# Reading a nanobody's interface with a NADAR protein

The target is a bacterial NADAR domain-containing protein, possibly one domain of a longer chain. Its site combines loops, a strand and a helix, offering a hydrophobic patch bordered by charged side chains.

Target sequence: MIAIDLSPKTYKRSESLVFHKTREAFGDLSNMAAGYPIKINGTHILTSEALYQACRYPHLPDIQKAIISEASPMAAKMKSKPHRKSSSRADWDEQRVAIMEWCLRTKLAMNRTEFSRFLLATKEKQIVEQSAKDPFWGALVVDDDTLKGQNVLGQLLVGLREEIKAGNVEHGFVEPLAIPDFLLYGQPIPKLGFRSSLAQ

Starting binder, a 116-residue nanobody: QVQLQESGGGLVQAGGSLRLSCAASGNIDNIFFMGWYRQAPGKEREFVAGILDDLTIYADSVKGRFTISRDNAKNTVYLQMNSLKPEDTAVYYCAAEKLGSPSPYWGQGTQVTVSS

Predicted complex (target, then binder):
Amino acid sequence: MIAIDLSPKTYKRSESLVFHKTREAFGDLSNMAAGYPIKINGTHILTSEALYQACRYPHLPDIQKAIISEASPMAAKMKSKPHRKSSSRADWDEQRVAIMEWCLRTKLAMNRTEFSRFLLATKEKQIVEQSAKDPFWGALVVDDDTLKGQNVLGQLLVGLREEIKAGNVEHGFVEPLAIPDFLLYGQPIPKLGFRSSLAQ
Amino acid sequence: QVQLQESGGGLVQAGGSLRLSCAASGNIDNIFFMGWYRQAPGKEREFVAGILDDLTIYADSVKGRFTISRDNAKNTVYLQMNSLKPEDTAVYYCAAEKLGSPSPYWGQGTQVTVSS
Repeated sequence: MIAIDLSPKTYKRSESLVFHKTREAFGDLSNMAAGYPIKINGTHILTSEALYQACRYPHLPDIQKAIISEASPMAAKMKSKPHRKSSSRADWDEQRVAIMEWCLRTKLAMNRTEFSRFLLATKEKQIVEQSAKDPFWGALVVDDDTLKGQNVLGQLLVGLREEIKAGNVEHGFVEPLAIPDFLLYGQPIPKLGFRSSLAQ
Repeated sequence: QVQLQESGGGLVQAGGSLRLSCAASGNIDNIFFMGWYRQAPGKEREFVAGILDDLTIYADSVKGRFTISRDNAKNTVYLQMNSLKPEDTAVYYCAAEKLGSPSPYWGQGTQVTVSS
């Protein structure tokens, strides 16, 4: 698991690679980015955002299907939003960082060449998600050079980049999370990997 | 502290080609990104293509038609635009990002007009 510092931090734009919208130059770092498909148990999932949102509802395959069936990641997020308070897995707040890490590892495993090239192109820079409202996953703009937030997504992306450099993810295998009810469409999520892709 | 000079814009028929250039001068140390954005009338500025360190990046709308390249000796990036369409009509802006600077540097823009 990637080590995450949950204390809010100050990030300088001048010292960071800051990403924001998917249509901007660094948008491929976003969970909303197209071009990084995921396939699990025959199910085609267009973005890591759709996968992340679906993982919130392991006991509700119909909600998972509604989220995953959306053509855009924003629509997937909006499909999830009405169900969050009533239907989220009970341990969501405890598990959501681990689930996000697993989603990013799955994105990397199934898009290894393209996504690893993008991560490695960031070299040694801090990676920061600029967000309008969310200082947990990203950081909020304070002034022209300053963002403030926990930037958990940015920390996960840096952690994955450093594991790629160290050769620790070259095989592309992703174990399912050891959490209760890690399910997609009522079925346990299996071990995912590079060798499964080659067999197909 | 970075000046960006674009050139190569103009009027071209649909299906034609243009090559844009962007030369960087001034304090160019630690530039890690150079690329192109475009803005059509009444639209937001959108990313077209760029080079992040050694990685070429393209917007989906231009993949396969546009090629970005770099001449490091001249600190210049080039945008070869082939198979141009009327929807490519816009002002094209060069941008550079550099460690030590909080904001991108922008050129003044060059007009590309694609007639049908």

Numbering runs sequentially along each chain, with no antibody scheme. All structures and changes in binding here are computed, and none has been checked by experiment.

The target's patch comprises Leu17, Ala25, Phe26, Phe118 and Ala121. The binder covers it with Phe32 and Phe33 from CDR1 and Leu52, Leu55 and Ile57 from CDR2, while its CDR3 reaches target Ser14 and Asp145. Each variant is built on and compared with the reference, the best design so far. Substitutions are always in the binder.

## Phe32Tyr

Q: What is your verdict on Phe32Tyr: a help, a hindrance, or neither?

A: A large hindrance, by prediction. Phe32 in CDR1 rests against target Phe26 and Lys125. Tyrosine adds only a hydroxyl, yet no reliable complex emerges. That polar group may be awkward to accommodate in this particular design.

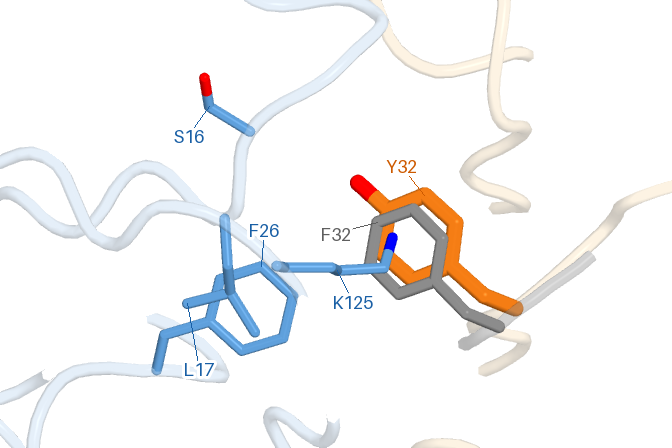
Phe32Tyr beside target Leu17, Phe26 and Lys125, with the old side chain gray, the new one orange and target residues blue. Each close-up shows one of several predicted models, with close polar atoms joined by dashes; the text follows the consensus of the predictions, so the two can differ.

## Asp53Asn

Q: Does Asp53Asn cost us any binding?

A: Yes, a great deal is predicted to go. Asp53 in CDR2 lies against target Lys123 and forms a salt bridge with Lys125. Asparagine keeps the shape but drops the charge, and the binder's placement becomes uncertain. This design probably depends on that attraction.

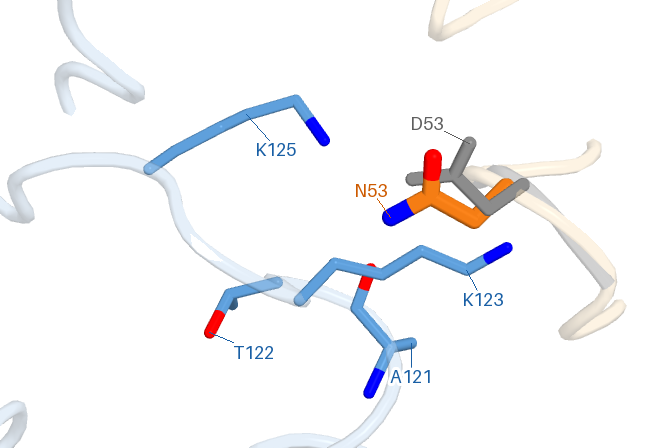
Asp53Asn overlaid on the earlier pose, near target Ala121, Lys123 and Lys125.

## Thr56Pro

Q: With Thr56Pro, would the complex be more or less stable?

A: More stable, as modelled. Neither threonine nor proline at this CDR2 position holds a steady target contact. The gains appear elsewhere: binder Phe32 reaches target Leu17, binder Tyr37 meets target Glu24, and binder Asp54 forms a salt bridge with target Lys123. Proline restricts the backbone and may hold the loop in a useful shape. This variant becomes the reference.

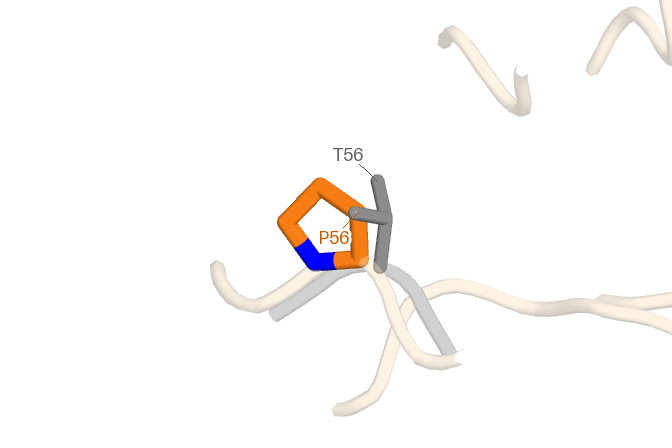
Thr56Pro, with no target residue close enough to be drawn.

## Phe32Pro, Leu99Tyr, Ser101His and Pro102Lys

Q: Are Phe32Pro, Leu99Tyr, Ser101His and Pro102Lys together harmful or helpful?

A: Very harmful, the prediction suggests. Phe32 loses the ring that covers target Leu17, Phe26 and Lys125. In CDR3, Leu99 and Pro102 had met target Glu15 and Asp145 respectively, with Ser101 grazing Ser14. No dependable pose remains, and the blame cannot be divided.

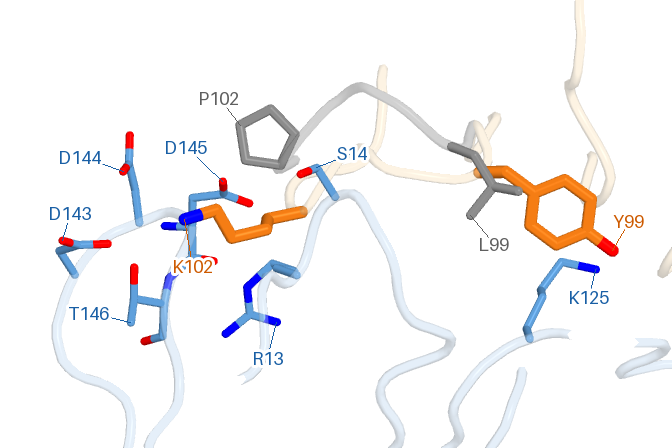
Pro102Lys and Leu99Tyr overlaid on the earlier pose, near target Ser14, Lys125 and Asp145.

## Phe33Leu, Leu52Ile, Ile57Met and Pro102Arg

Q: True or false: Phe33Leu, Leu52Ile, Ile57Met and Pro102Arg would cost the binder some binding.

A: True, and the expected loss is large. In the reference, Phe33, Leu52 and Ile57 cover the target's hydrophobic patch, while Pro102 meets target Asp145. The variant finds no convincing fit. The patch still faces hydrophobic side chains, so shape may matter, although the arginine could also be responsible.

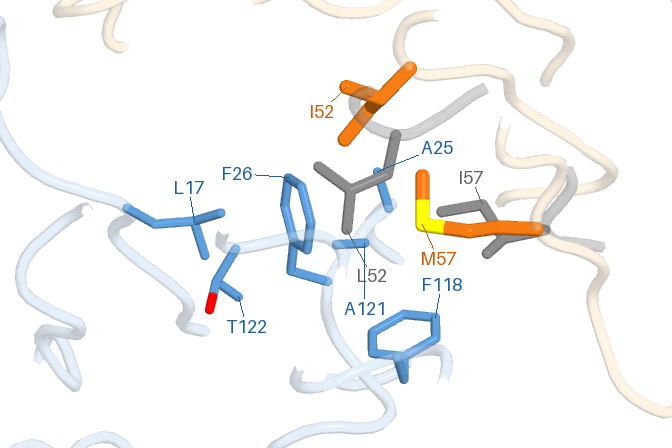
Leu52Ile and Ile57Met near target Leu17, Phe26, Phe118 and Ala121.

## Ile57Phe, Lys98Ser, Gly100His and Pro102Thr

Q: Would you expect Ile57Phe, Lys98Ser, Gly100His and Pro102Thr to destabilise the complex?

A: Yes, it is predicted to be far less stable. The binder adopts a different pose. Its residue 57 leaves target Phe118 for Leu6 and Phe136, and residue 100 loses its backbone hydrogen bond with target Ser14. Ser98 now hydrogen-bonds through its backbone to target Lys148, and Thr102 touches target Thr146. These contacts apparently cannot replace the old fit.

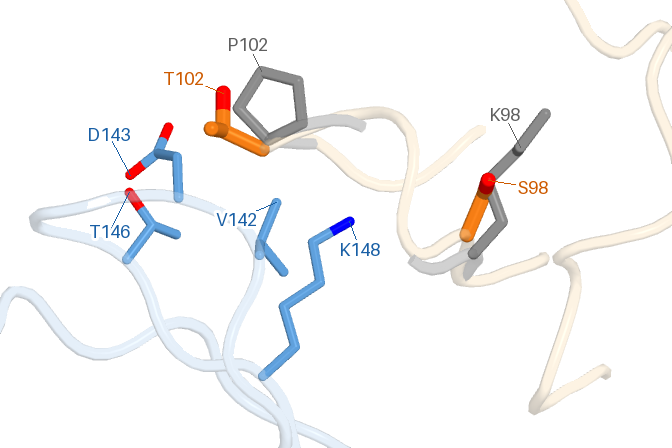
Pro102Thr and Lys98Ser near target Thr146 and Lys148, with the old binder overlaid on the new pose.

## Asp53Asn on the Pro56 reference

Q: With Pro56 in place, is Asp53Asn a help, a hindrance, or neither?

A: A severe hindrance in the model. Neutralising Asp53 again removes the charge that pairs with target Lys125, and again no trustworthy pose appears. Pro56 alone does not make this substitution tolerable.

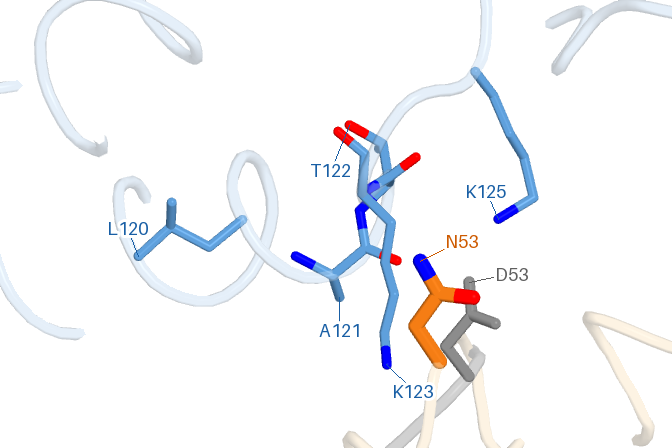
Asp53Asn overlaid on the earlier pose, beside target Ala121, Lys123 and Lys125.

## Phe32Tyr, Asp53Asn, Glu97Leu and Gly100Asn

Q: Do Phe32Tyr, Asp53Asn, Glu97Leu and Gly100Asn together cost us binding?

A: No, predicted binding improves. Tyr32 keeps target Lys125 but lets go of Leu17 and Phe26. Asn53 stays against target Lys123 and trades the salt bridge for a hydrogen bond to the backbone of target Ala121. Leu97 meets target Phe26 as the glutamate did, and Asn100 retains the backbone bond with target Ser14. In the framework, Tyr37 loses its contacts with target Glu24 and Ala25, and Phe47 its backbone bond with target Arg23.

Leucine plausibly suits an aromatic neighbour better than a charged glutamate does, but no variant isolates that effect. Two of these substitutions fared badly alone, so context evidently matters. All four carry forward in the new reference.

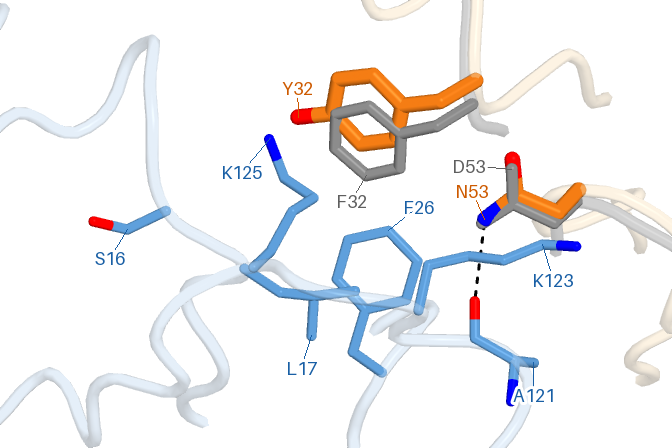
Phe32Tyr and Asp53Asn near target Phe26, Ala121, Lys123 and Lys125.

## Pro102Ile

Q: Would Pro102Ile leave the complex more or less stable?

A: About equally stable, by computation. Pro102 in CDR3 touches target Ser14 and Asp145, whereas isoleucine touches Asp144 and Asp145. One nonpolar side chain seems to serve as well as the other here. The reference keeps proline.

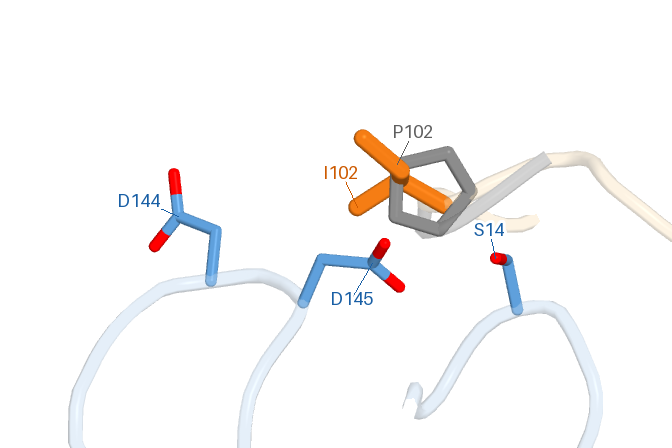
Pro102Ile beside target Ser14, Asp144 and Asp145.

## Phe33Gln, Leu52Val, Asn53Asp and Ile57Leu

Q: Is combining Phe33Gln, Leu52Val, Asn53Asp and Ile57Leu harmful or helpful?

A: Badly harmful, according to the prediction. Phe33 covers target Ala25 and Phe26, and Leu52 spans target Leu17, Phe26 and Ala121. A polar glutamine and a shorter valine probably weaken that cover. With 53 and 57 also changed, the pose is unresolved and no single cause stands out.

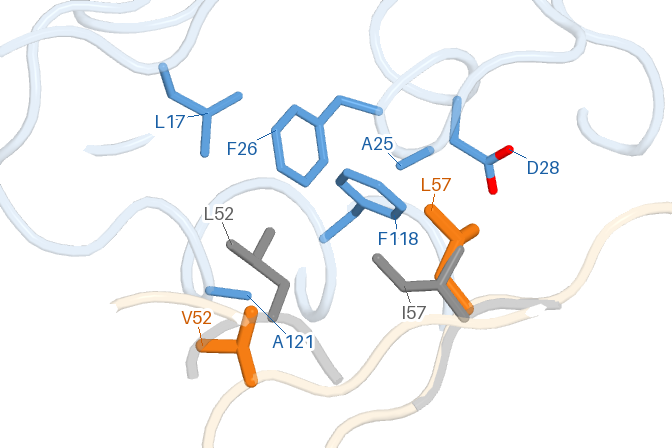
Leu52Val and Ile57Leu overlaid on the earlier pose, near target Leu17, Phe26 and Phe118.

## Leu52Gln, Leu55Phe, Ser101Asp and Pro102Ile

Q: True or false: Leu52Gln, Leu55Phe, Ser101Asp and Pro102Ile would weaken binding.

A: True, with a steep predicted drop and no settled pose. Pro102Ile is tolerated alone, so suspicion falls on the others. Glutamine brings polarity to the hydrophobic patch, phenylalanine may crowd Leu55's place against target Arg117, Phe118 and Ala121, and aspartate adds charge near target Ser14.

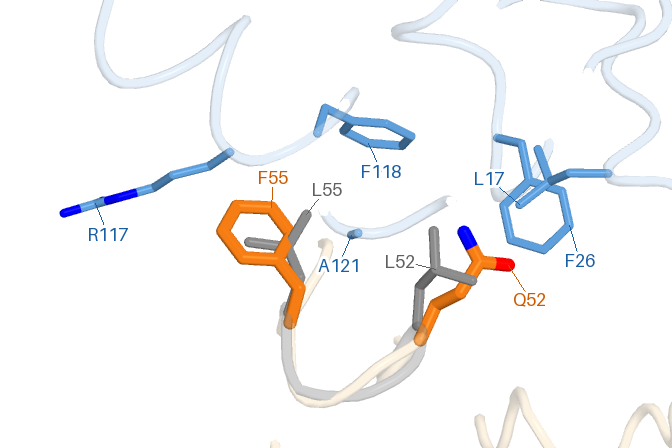
Leu52Gln and Leu55Phe overlaid on the earlier pose, near target Phe26, Arg117 and Phe118.

## Leu52Val, Asn53Asp, Ile57Arg and Asn100Gly

Q: Should Leu52Val, Asn53Asp, Ile57Arg and Asn100Gly destabilise the complex?

A: Yes, greatly, as modelled. Asp53 and Gly100 restore starting residues, while valine shortens a central contact and arginine puts charge where Ile57 meets target Phe118. Poorer hydrophobic packing is a plausible cause, but no reliable pose is available to show it.

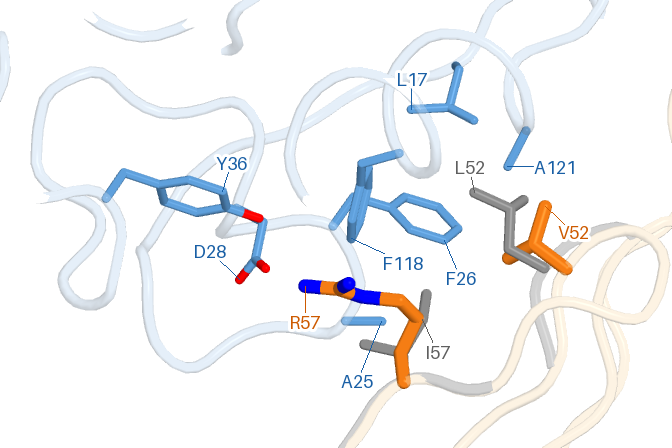
Ile57Arg and Leu52Val overlaid on the earlier pose, near target Leu17, Phe26 and Phe118.

## Leu55Tyr, Leu97Arg, Ser101Pro and Pro102Phe

Q: How do you judge Leu55Tyr, Leu97Arg, Ser101Pro and Pro102Phe: help, hindrance, or neither?

A: A major predicted hindrance. Leu55 against the target's helix and Leu97 against target Phe26 give way to larger, more polar residues. Moving the proline may also reshape CDR3 near target Ser14. Any of these could explain why the binder finds no clear seat.

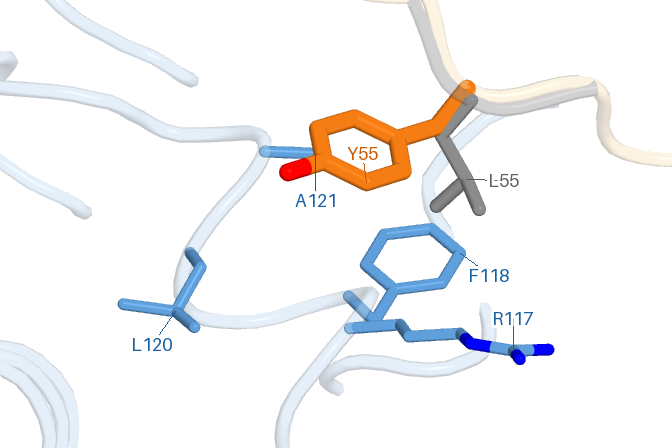
Leu55Tyr overlaid on the earlier pose, beside target Arg117, Phe118 and Ala121.

## Leu52Tyr, Ile57Leu, Leu99Phe and Pro102Lys

Q: Is there a binding cost to Leu52Tyr, Ile57Leu, Leu99Phe and Pro102Lys?

A: Yes, a heavy one is expected. Tyrosine may be too bulky for Leu52's space among target Leu17, Phe26 and Ala121, whereas Leu99 only brushes the target. Lysine might seem suited to target Asp145, but the modelled complex is too uncertain to show any pairing.

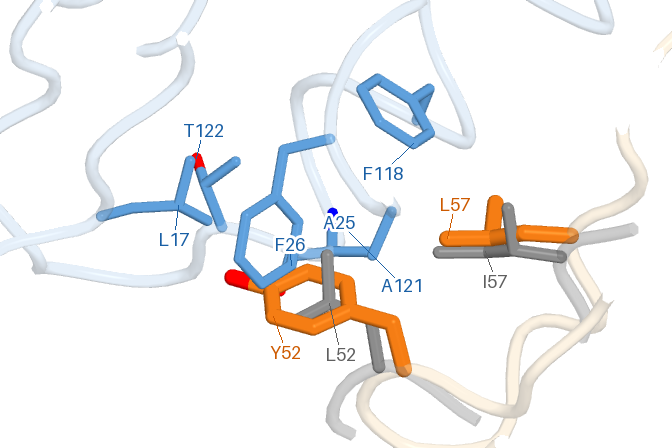
Leu52Tyr and Ile57Leu near target Leu17, Phe26, Phe118 and Ala121.

## Phe33Ser

Q: If Phe33Ser went into the binder, would the complex be more or less stable?

A: Much less stable, the model indicates. Phe33 lays its ring against target Ala25 and Phe26, a surface that small, polar serine is unlikely to cover. No credible pose survives, and this time the loss traces to one position.

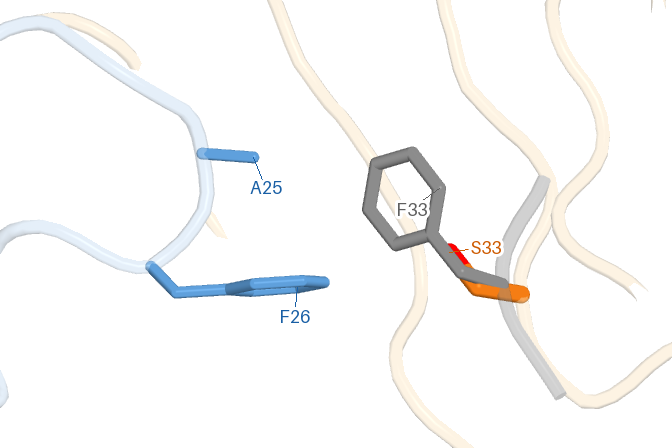
Phe33Ser overlaid on the earlier pose, beside target Ala25 and Phe26.

## Asn53Asp, Ile57Asn, Leu99Asp and Asn100Asp

Q: Are Asn53Asp, Ile57Asn, Leu99Asp and Asn100Asp helpful or harmful?

A: Strongly harmful, by prediction. The binder moves to another surface. Its residue 57 exchanges target Phe118 for Glu70 and Ala71, Asp99 forms a salt bridge with target Lys39, and Asp53 merely grazes target His44. Residue 100 loses its bond with target Ser14. Added charge and reduced hydrophobicity may make the original site less attractive.

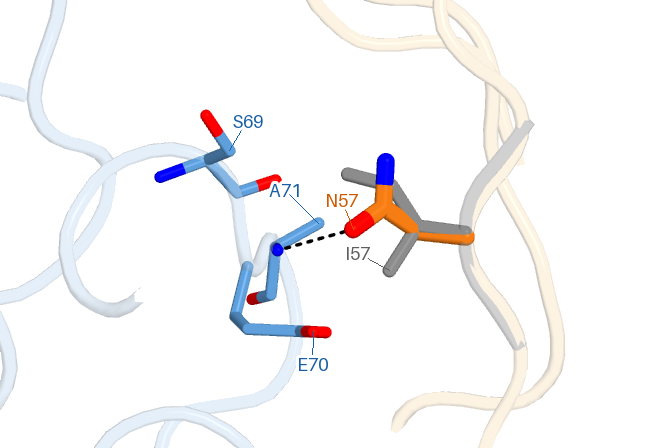
Ile57Asn near target Ser69, Glu70 and Ala71, with the old binder overlaid on the new pose.

## Leu97Phe

Q: True or false: Leu97Phe would give up some binding.

A: True, predicted binding falls, though less drastically. Phenylalanine still meets target Phe26, while binder Leu52 gains target Phe118 and binder Ile57 gains target Ala25. These added contacts do not explain the decline. The rigid ring may simply fit less comfortably than leucine.

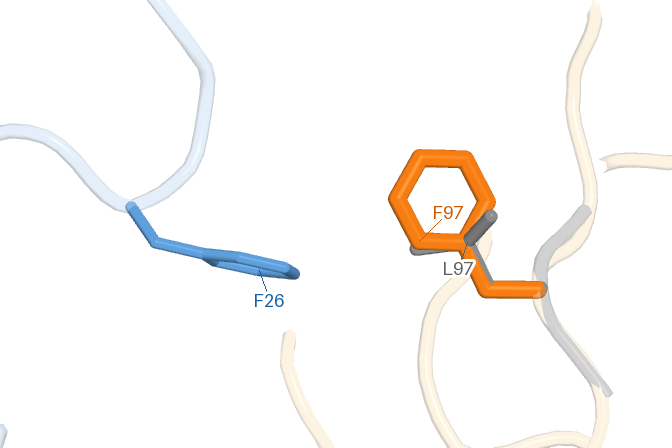
Leu97Phe beside target Phe26.

## Tyr32Glu, Asn100His, Ser101Leu and Pro102Ser

Q: Would you expect Tyr32Glu, Asn100His, Ser101Leu and Pro102Ser to make the complex less stable?

A: Yes, far less stable in the prediction, with no well-defined pose. Glutamate could complement target Lys125, but it removes the ring resting there. The other substitutions may disturb the CDR3 stretch that meets target Ser14 and Asp145.

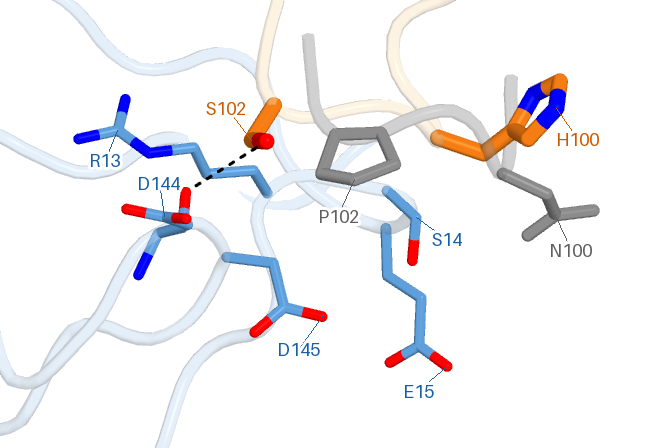
Pro102Ser and Asn100His near target Ser14, Asp144 and Asp145.

## The resulting design

The best design carries Phe32Tyr, Asp53Asn, Thr56Pro, Glu97Leu and Gly100Asn. Its predicted binding is far better than the starting binder's, and its interface is modelled with confidence.

Final sequence: QVQLQESGGGLVQAGGSLRLSCAASGNIDNIYFMGWYRQAPGKEREFVAGILNDLPIYADSVKGRFTISRDNAKNTVYLQMNSLKPEDTAVYYCAALKLNSPSPYWGQGTQVTVSS

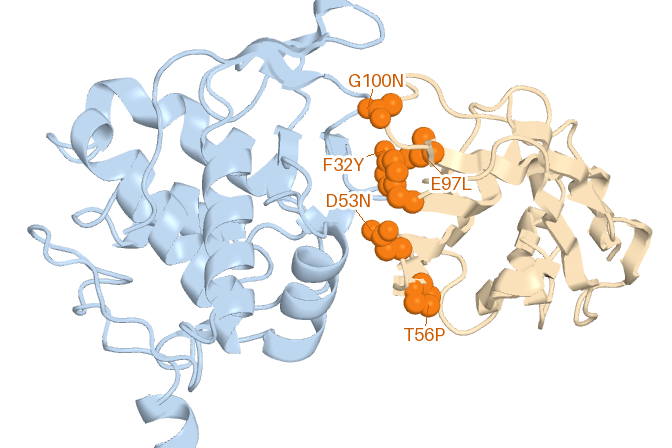
The whole final complex, with the target pale blue, the binder pale orange and side chains that differ from the start as orange spheres.

## What this target wants

The predictions favor close hydrophobic cover around target Phe26 and Phe118. That means an aromatic ring at binder position 33, leucine rather than phenylalanine at 97, and aliphatic Leu52, Leu55 and Ile57, although those three are only ever changed alongside others. Proline at 56 appears to help indirectly.

Around the edge, the favored binder rests Tyr32 on target Lys125, hydrogen-bonds Asn53 to target Ala121, and joins the backbone of Asn100 to target Ser14. Framework Glu46 pairs with target Arg23, and Phe47 lies against target Glu24 and Ala25. Position 102 accepts proline or isoleucine.

The predictions discourage a small polar residue at 33, and combinations that put charge, polarity or extra bulk into CDR2's hydrophobic contacts. They also warn against introducing Tyr32 or Asn53 alone, since these are favored only as a set with Leu97 and Asn100.